# Mutating a nanobody against the base-flipping protein YbaZ

The nanobody covered a largely helical surface near the N terminus of YbaZ, a DNA base-flipping protein from Ventosimonas gracilis, together with a loop from further along the chain. This surface mixed exposed glutamates with leucines, alanines and a tyrosine. All structures and binding effects described here were computed, and only experiment could confirm them.

Target sequence: MLRDKPLSESQLNERHLRLYAALAQIPPGCVMSYGELAQQAGLGRAARWVGRVLAQLPDDSRLPWHRILRADGRLGLPADSPSARKQCERLRSEGVLVENGRVKGFKQDAP

Starting nanobody sequence: QVQLVESGGGLVQAGGSLRLSCAASGIILRLADVAWYRQDPGKQRALVARIRRDGSTNYDDSVKGRFTISRDNAKNTVHLQMNSLKPEDTAVYYCNAFTVKGFDMYWGQGTQVTVSS

Predicted starting complex, target first:
């Protein structure tokens, strides 16, 4: 169960907005780790917090949560979950090679 | 379709002022958290100033006391008044809007600000 209760409007703060802005800057076909996203958002070492926040995104959000991976290039969601399948489908539609729950060529394409 | 259009950039002497404007269509800026970001070549966009839906503001430390963000709800615009400009303020400035409905984020195309010494 990686999808948590949706974040309420009153819980949104400056850290969330910084994270979302950094997330929104990742182009189609590009990927990044949770830790890298935290760093680019100016949040320091916050990979676990990033993971929790992304799990609270509404189903209809256009933010590119699917472009965020574990540091080893694996998808961060349970392999048999609907969200993991959706992540894989979106990545493949953007030209990202995904095999056995892992993005091929991760870190070679990252800035 | 959502569109953010920045204007007001240009070339200005150090110590001068500029007023950036962000006009929106397709969303109501009163209902959004709106921000100005800047981008230096080869870098990520960095927050300069934000105005939240409740009117509260947040500024990067380097611009406090010099820049002011404001919202004109009647014109569906957000402004950045940039005073006491320095050469290090030179960058492309982007308007950014986050909508709570849908948790979506939008960017403008950017406007160049160049401050000469």
């Amino acid at each position: 169960m990686l999808r948590d209760k949706p974040l309420s409007e009153s819980q949104l703060n400056e850290r969330h907005l910084r994270l979302y802005a950094a997330l929104a800057q990742i182009p189609p076909g590009c990927v990044m780790s949770y830790g890298e996203l935290a760093q680019q958002a100016g949040l320091g070492r916050a990979a676990r917090w990033v993971g929790r926040v992304l799990a609270q995104l509404p189903d209809d959000s256009r933010l590119p949560w699917h472009r965020i991976l574990r540091a080893d290039g694996r998808l961060g969601l349970p392999a048999d979950s609907p969200s993991a399948r959706k992540q894989c489908e979106r990545l493949r539609s953007e030209g990202v090679l995904v095999e056995n729950g892992r993005v091929k060529g991760f870190k070679q394409d990252a800035p | 379709q959502v569109q953010l259009v920045e204007s007001g950039g240009g070339l200005v002497q150090a110590g001068g002022s500029l007023r950036l404007s962000c006009a929106a269509s397709g969303i109501i800026l009163r209902l959004a958290d709106v921000a100005w970001y800047r981008q230096d070549p080869g870098k990520q966009r960095a927050l300069v100033a934000r105005i939240r839906r409740d009117g509260s503001t947040n500024y990067d430390d380097s611009v406090k006391g010099r820049f002011t963000i404001s919202r004109d709800n009647a014109k569906n615009t957000v402004h950045l008044q940039m005073n006491s400009l320095k050469p290090e303020d030179t960058a492309v400035y982007y308007c950014n809007a986050f909508t709570v409905k849908g948790f979506d984020m939008y960017w403008g195309q950017g406007t160049q600000v160049t401050v000469s010494s």

Residues are numbered sequentially along each chain, without an antibody numbering scheme. In each trial, a script mutated the best design so far, called the parent.

## Trial 1: N to W at position 58

Tryptophan replaced binder N58, a CDR2 residue that hydrogen-bonded to target E14. Against the parent, the variant lost on predicted affinity and was dropped. W58 only grazed target R18, while binder R45 lost its hydrogen bond to target Q25 and binder V100 its contact with target L12. The bulky ring probably sacrificed a useful polar bond without finding a surface to rest on.

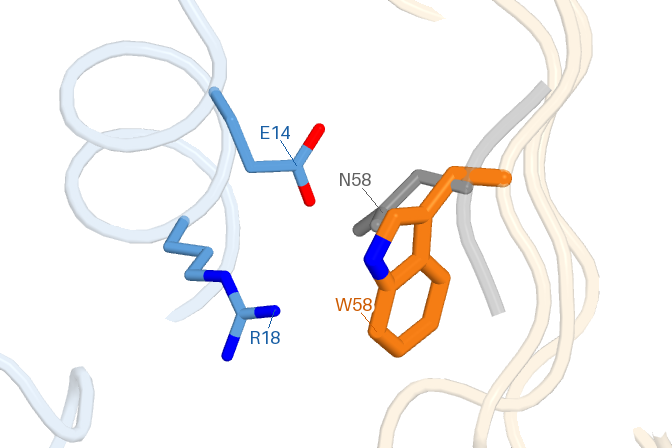
N to W at position 58 near target E14 and R18, with the old side chain gray, the new one orange and target residues blue. Dashes in these pictures mark polar contacts in a single prediction; some don't hold up in repeat predictions, and the text doesn't count them.

## Trial 2: R to K at position 50 and V to N at position 100

Binder R50, in CDR2, formed a salt bridge with target E14 and lay against L17; V100, in CDR3, touched target E9 and L12. The double mutant's affinity was estimated to be far lower than the parent's, and it was discarded. No reliable pose emerged, so neither the altered cation nor the polar replacement for valine could be singled out.

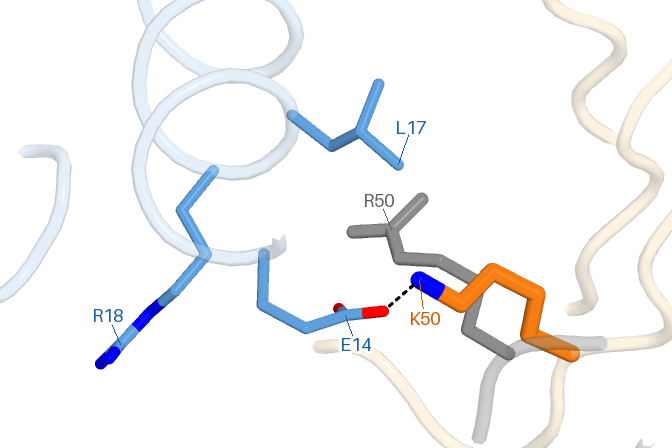
R to K at position 50, with target E14, L17 and R18.

## Trial 3: M to E at position 105

Glutamate replaced binder M105, which rested on target Y20, A21 and A24 from CDR3. The prediction was a large reduction in binding, and the parent was retained. The complex could not be modelled with confidence, plausibly because burying a charge against this nonpolar helical face would strip its water without supplying a partner.

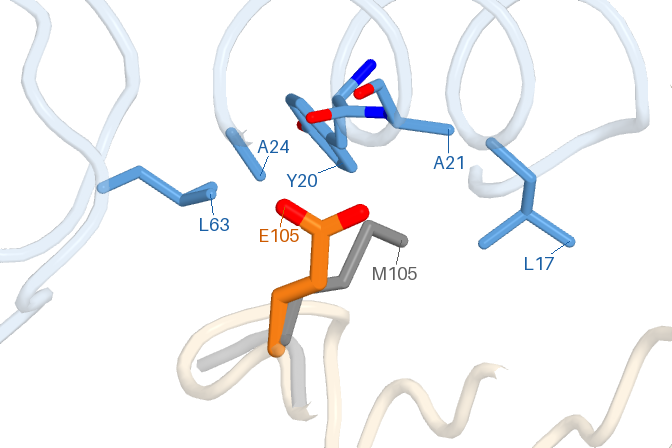
M to E at position 105, laid onto the parent's pose beside target L17, Y20, A21, A24 and L63.

## Trial 4: Y to F at position 106

This mutation removed the hydroxyl from binder Y106, a CDR3 residue that only brushed target R62. Our model estimated that binding hardly changed, so the parent stayed. F106 made the same glancing contact, suggesting that the hydroxyl contributed little.

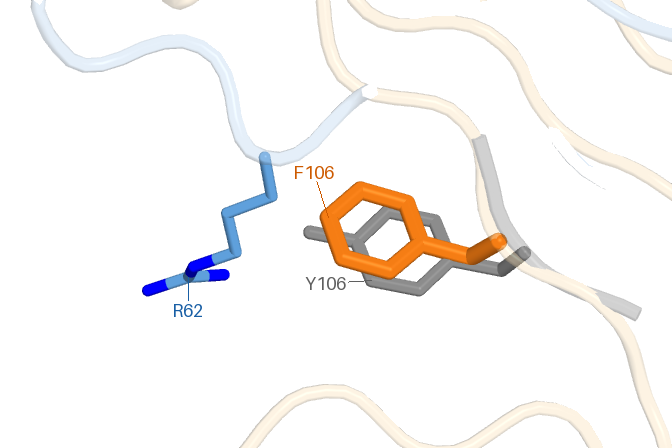
Y to F at position 106, beside target R62.

## Trial 5: F to V at position 103

Valine replaced binder F103, which touched target L7, L12, Y20, L57 and P58 and made a backbone hydrogen bond with S61. The variant roughly tied with the parent on predicted affinity and was not adopted. V103 no longer reached target L7 or L12 but kept the rest. Despite its broad footprint, the ring appeared dispensable.

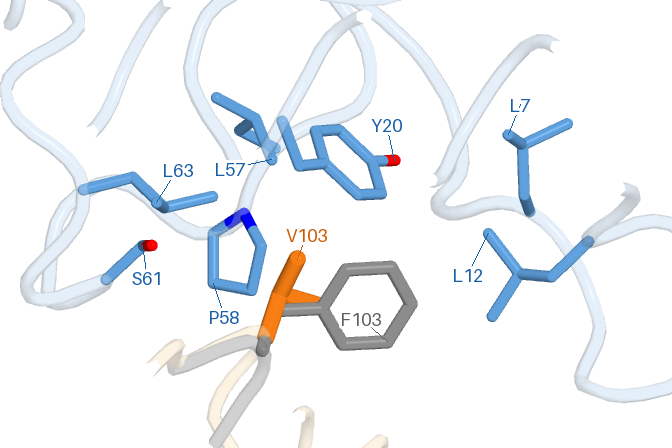
F to V at position 103, among target L7, L12, Y20, L57, P58, S61 and L63.

## Trial 6: V to L at position 100

Leucine lengthened binder V100, which lay against target E9 and L12. The estimated affinity was close to that of the parent, which remained in place. L100 touched only target E9. The backbone hydrogen bond with target S61 passed from binder F103 to G102, and binder M105 gained target L17 and L63, so gains and losses may have cancelled.

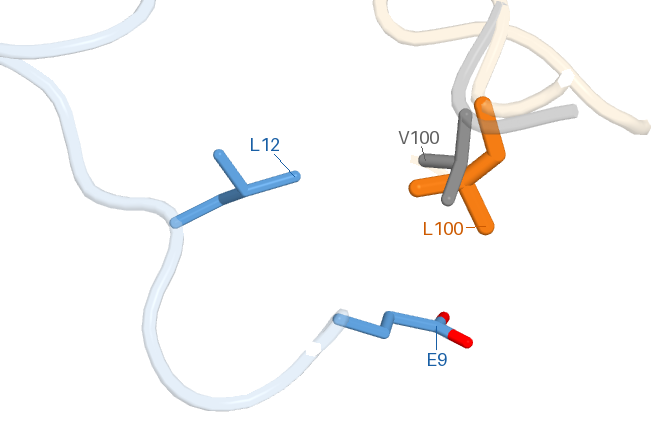
V to L at position 100, with target E9 and L12.

## Trial 7: R to N at position 52 and D to P at position 104

Binder R52, in CDR2, hydrogen-bonded to the backbone of target L12 and touched L17. D104, in CDR3, lay against target R62 and bonded to its backbone. Together the mutations were predicted to reduce binding sharply, and they were rejected. No dependable pose was found. Asparagine may have been too short, or proline may have distorted the loop; the pairing left this unresolved.

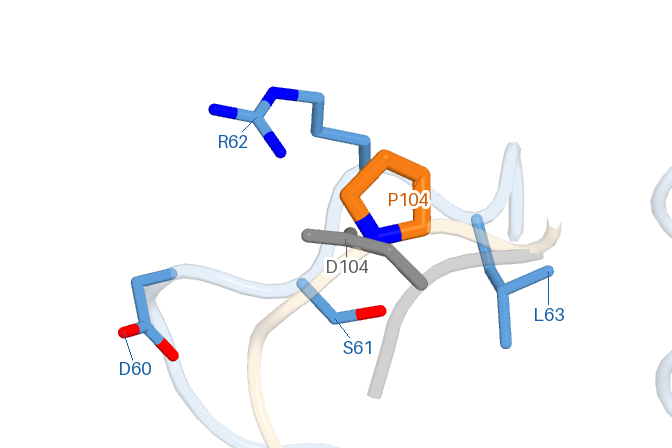
D to P at position 104, laid onto the parent's pose near target D60, S61, R62 and L63.

## Trial 8: R to W at position 52

Here tryptophan replaced binder R52, with its bond to the target L12 backbone and its contact with L17. The model estimated that this greatly diminished binding, and the parent was kept. The pose was again uncertain. A rigid, uncharged ring was probably a poor substitute for a flexible cation reaching toward the backbone.

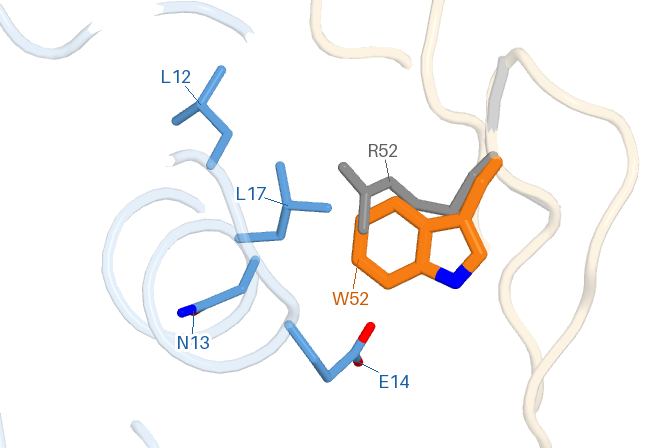
R to W at position 52, laid onto the parent's pose by target L12, N13, E14 and L17.

## Trial 9: R to Y at position 50

Tyrosine replaced binder R50, the salt-bridge partner of target E14 and a neighbor of L17. The variant lost heavily to the parent on predicted affinity and was abandoned. Y50 still touched target E14, but the salt bridge, the L17 contact and the bond from binder N58 to E14 all disappeared. Arginine seemed to anchor this polar network through both its charge and its shape.

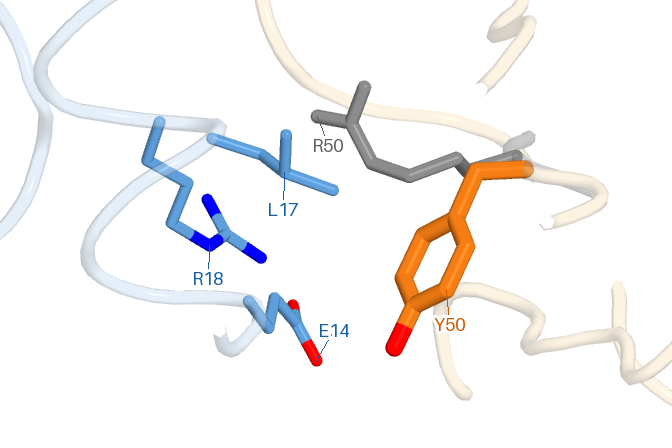
R to Y at position 50, with target E14, L17 and R18.

## Trial 10: F to Y at position 98 and F to V at position 103

Both phenylalanines lay in CDR3: binder F98 on target L12, L17 and Y20, and F103 on L7, L12, Y20, L57 and P58. Affinity was estimated to be lower than the parent's, and the pair was set aside. Y98 kept its contacts, and V103 again lost target L7 and L12. Binder M105 traded target A24 for L17, while binder R53 and V100 loosened from target E9 and L12, respectively. Since V103 alone had been neutral, the new hydroxyl was the likelier cause.

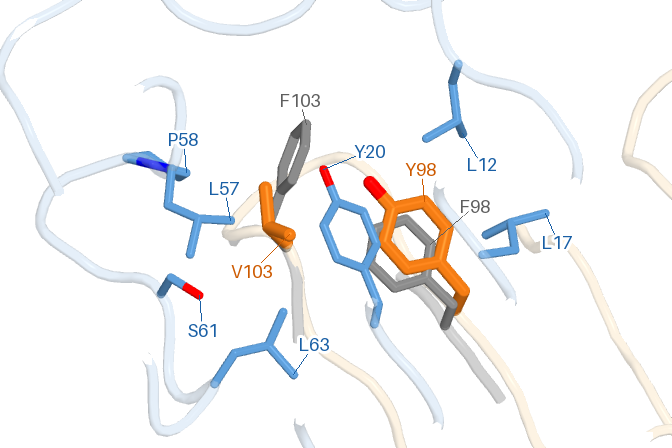
F to Y at position 98 and F to V at position 103, with target L12, L17, Y20, L57, P58, S61 and L63.

## Trial 11: R to K at position 52 and R to M at position 53

In CDR2, binder R52 bonded to the target L12 backbone, and R53 formed a salt bridge with target E9. The predicted effect on binding was negligible, and the parent stood. K52 preserved the backbone bond, while M53 touched target E9 without a salt bridge. Binder Q44 gained contact with target Q25, and binder Y106 a hydrogen bond to target R62. A long cation apparently sufficed at 52, and the charge at 53 seemed expendable in this combination.

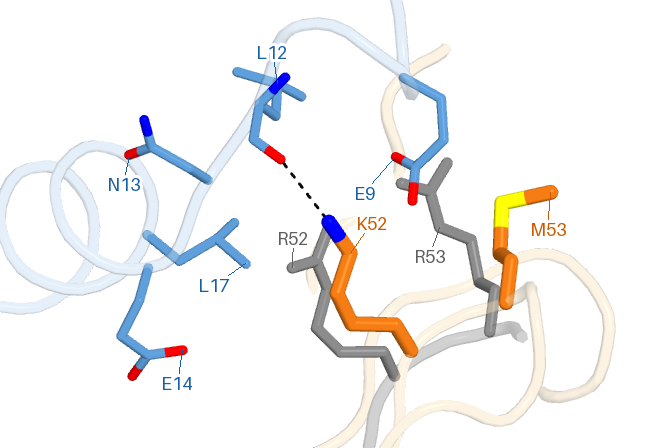
R to K at position 52 and R to M at position 53, with target E9, L12, N13, E14 and L17.

## Trial 12: G to H at position 102 and F to S at position 103

Binder G102 only skimmed target D60, S61 and R62, whereas F103 spread over L7, L12, Y20, L57 and P58. Our model estimated that the pair boosted binding, and this variant became the parent. H102 lay against target D60, hydrogen-bonded to it and made a backbone bond with S61. S103 retained only target P58 and the S61 bond, and binder V100 lost target L12. Polar bonds to the loop probably outweighed the lost packing, although neither mutation was tested alone.

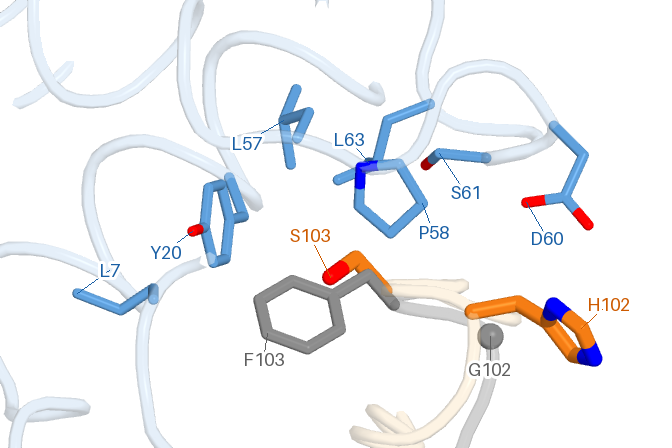
G to H at position 102 and F to S at position 103, with target L7, Y20, L57, P58, D60, S61 and L63.

## Trial 13: F to Y at position 98

Tyrosine alone now replaced binder F98, which sat on target L12, L17 and Y20. Against the new parent, the variant lost on predicted affinity and was dropped. Y98 touched the same residues, but binder V100 slipped off target E9. This isolated the hydroxyl as the liability, perhaps because a polar group was poorly accommodated in the hydrophobic patch.

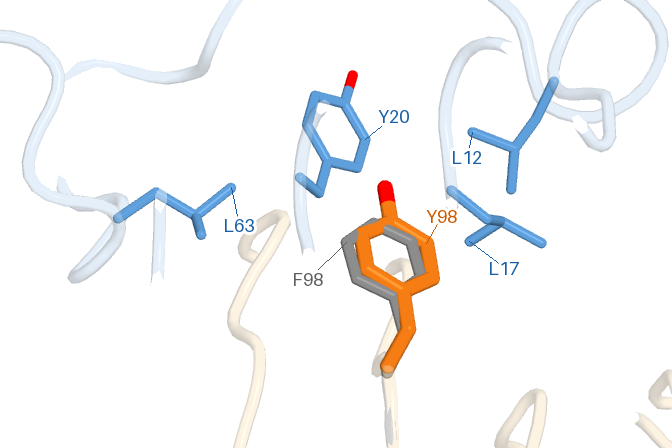
F to Y at position 98, among target L12, L17, Y20 and L63.

## Trial 14: V to F at position 100

Phenylalanine replaced binder V100, which by now touched only target E9. The variant's affinity was estimated to be higher than the parent's, and it was carried forward. F100 extended across target L7, S8 and E9. The ring likely covered surface that neither valine nor leucine had reached, including the L7 contact given up at binder position 103.

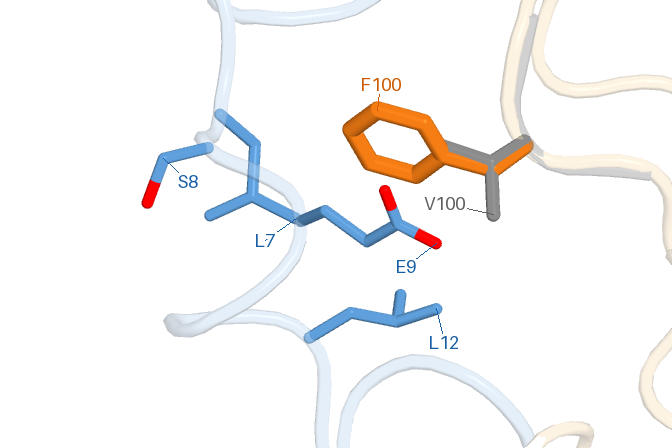
V to F at position 100, with target L7, S8, E9 and L12.

## Trial 15: R to N at position 53 and Y to L at position 106

Binder R53 held its salt bridge to target E9, while Y106 grazed target R62. The prediction was reduced binding, so the parent was retained. N53 hydrogen-bonded to target E9, and L106 made no lasting contact. Binder H102 shifted its backbone bond from target S61 to R62, binder S103 moved from target P58 onto S61, and binder Q44 lost its bond to target Q40. Because M53 had been tolerated, the CDR3 rearrangement may have mattered more than the lost charge.

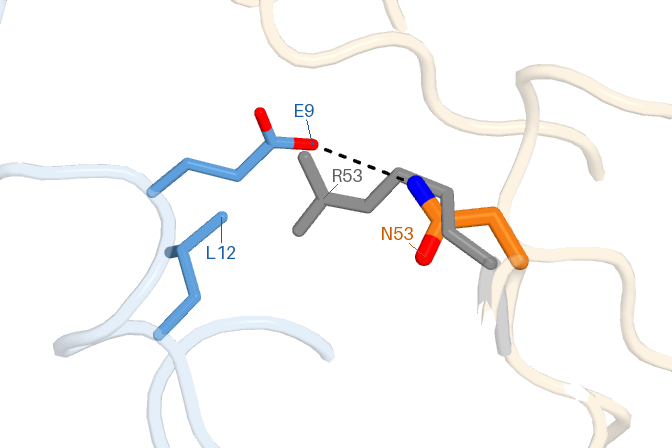
R to N at position 53, with target E9 and L12.

## Trial 16: L to F at position 29 and D to Y at position 33

In CDR1, binder L29 had no stable target contact, and D33 touched target L17. The model estimated that the mutations strengthened binding, and both entered the parent. F29 remained off the interface, whereas Y33 hydrogen-bonded to target E9 and lay against E9 and L12. Binder F100 gained target L12, and binder N58 settled against target E14; binder Q44 moved from target Q40 to Q25, and binder R52 left target L17. Tyrosine plausibly helped by adding contacts and removing a negative charge near the target's glutamates, but its contribution was not isolated.

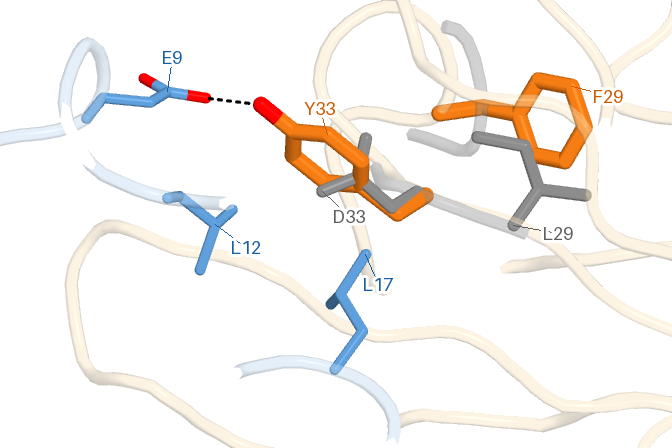
L to F at position 29 and D to Y at position 33, with target E9, L12 and L17.

## Trial 17: S to P at position 103 and Y to H at position 106

Binder S103 touched target P58 and made a backbone bond with S61; Y106 lay marginally against target R62. The variant lost to the parent on predicted affinity and was not kept. P103 added target L57 and binder Q44 regained target Q40, but H106 made no persistent contact, and binder H102 lost its bonds to target D60 and S61. Proline may have constrained the backbone and displaced its neighbor, though H106 could also have contributed.

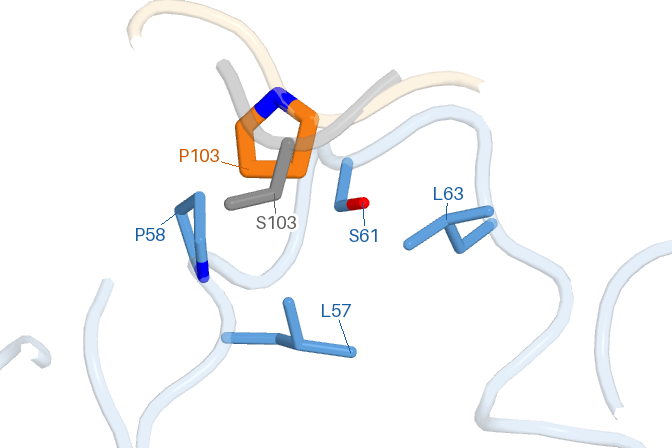
S to P at position 103, with target L57, P58, S61 and L63.

## Trial 18: F to R at position 100 and D to F at position 104

Binder F100 covered target L7, S8, E9 and L12, while D104 bonded to the backbone of target R62. The estimated affinity fell far below the parent's, and the variant was discarded. R100 formed a salt bridge with target E9, bonded to the L7 backbone and still touched L12. F104 touched target R62 without a hydrogen bond, and binder S103 lost its bond to target S61. Binder Q44 and M105 gained target Q40 and L17, respectively. The new contacts apparently could not offset a weakened loop attachment or the missing ring at 100.

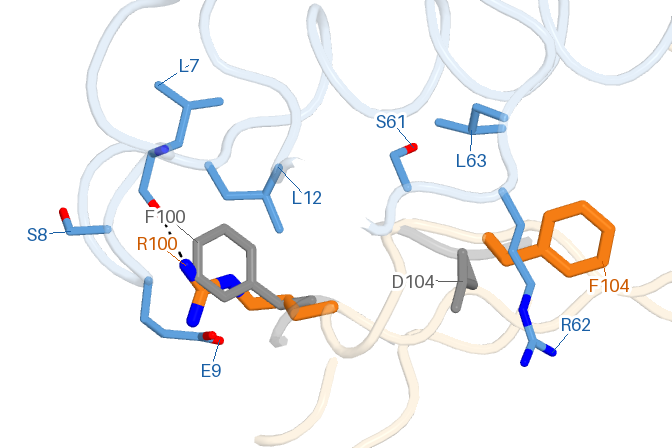
F to R at position 100 and D to F at position 104, with target L7, S8, E9, L12, S61, R62 and L63.

## The resulting design and the preferences of the surface

The best design was the variant from trial 16, which carried F29, Y33, F100, H102 and S103. It had a confidently modelled interface and was predicted to bind far better than the starting nanobody.

Final nanobody sequence: QVQLVESGGGLVQAGGSLRLSCAASGIIFRLAYVAWYRQDPGKQRALVARIRRDGSTNYDDSVKGRFTISRDNAKNTVHLQMNSLKPEDTAVYYCNAFTFKHSDMYWGQGTQVTVSS

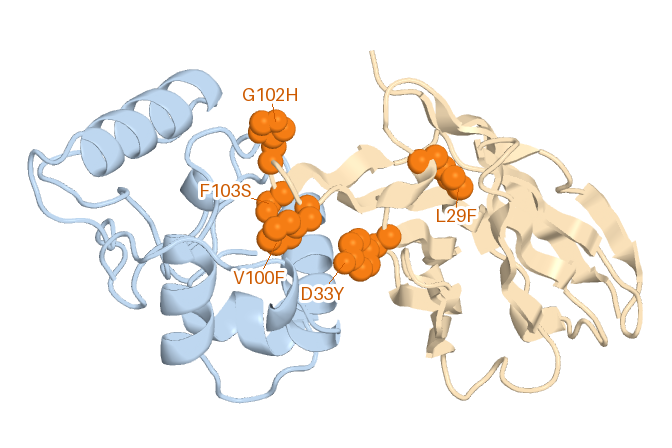
The whole final complex, with the target pale blue, the binder pale orange and side chains that differ from the start shown as orange spheres.

On the target's hydrophobic patch, the predictions favored nonpolar binder side chains: F98 on target L12, L17 and Y20, M105 on Y20, A21 and A24, and F100 over L7 to E9 and L12. Framework residues Y37, Q44, R45 and W107 flanked this patch around target A21 and Q25 but were never varied.

At the target's glutamates, they favored binder R50 and N58 for E14, and Y33, introduced together with F29, for E9. Position 52 appeared to need a long cation, whereas position 53 could forgo its charge. Along the target loop from D60 to R62, they favored hydrogen bonding through binder H102, S103 and D104, with no need for a large side chain at 103.

The predictions argued against a hydroxyl at binder position 98, a negative charge at 105, and aromatic replacements at 50, 52 or 58. Proline at 103 or 104 and the loss of D104 also warranted caution, although these were tested only alongside other mutations.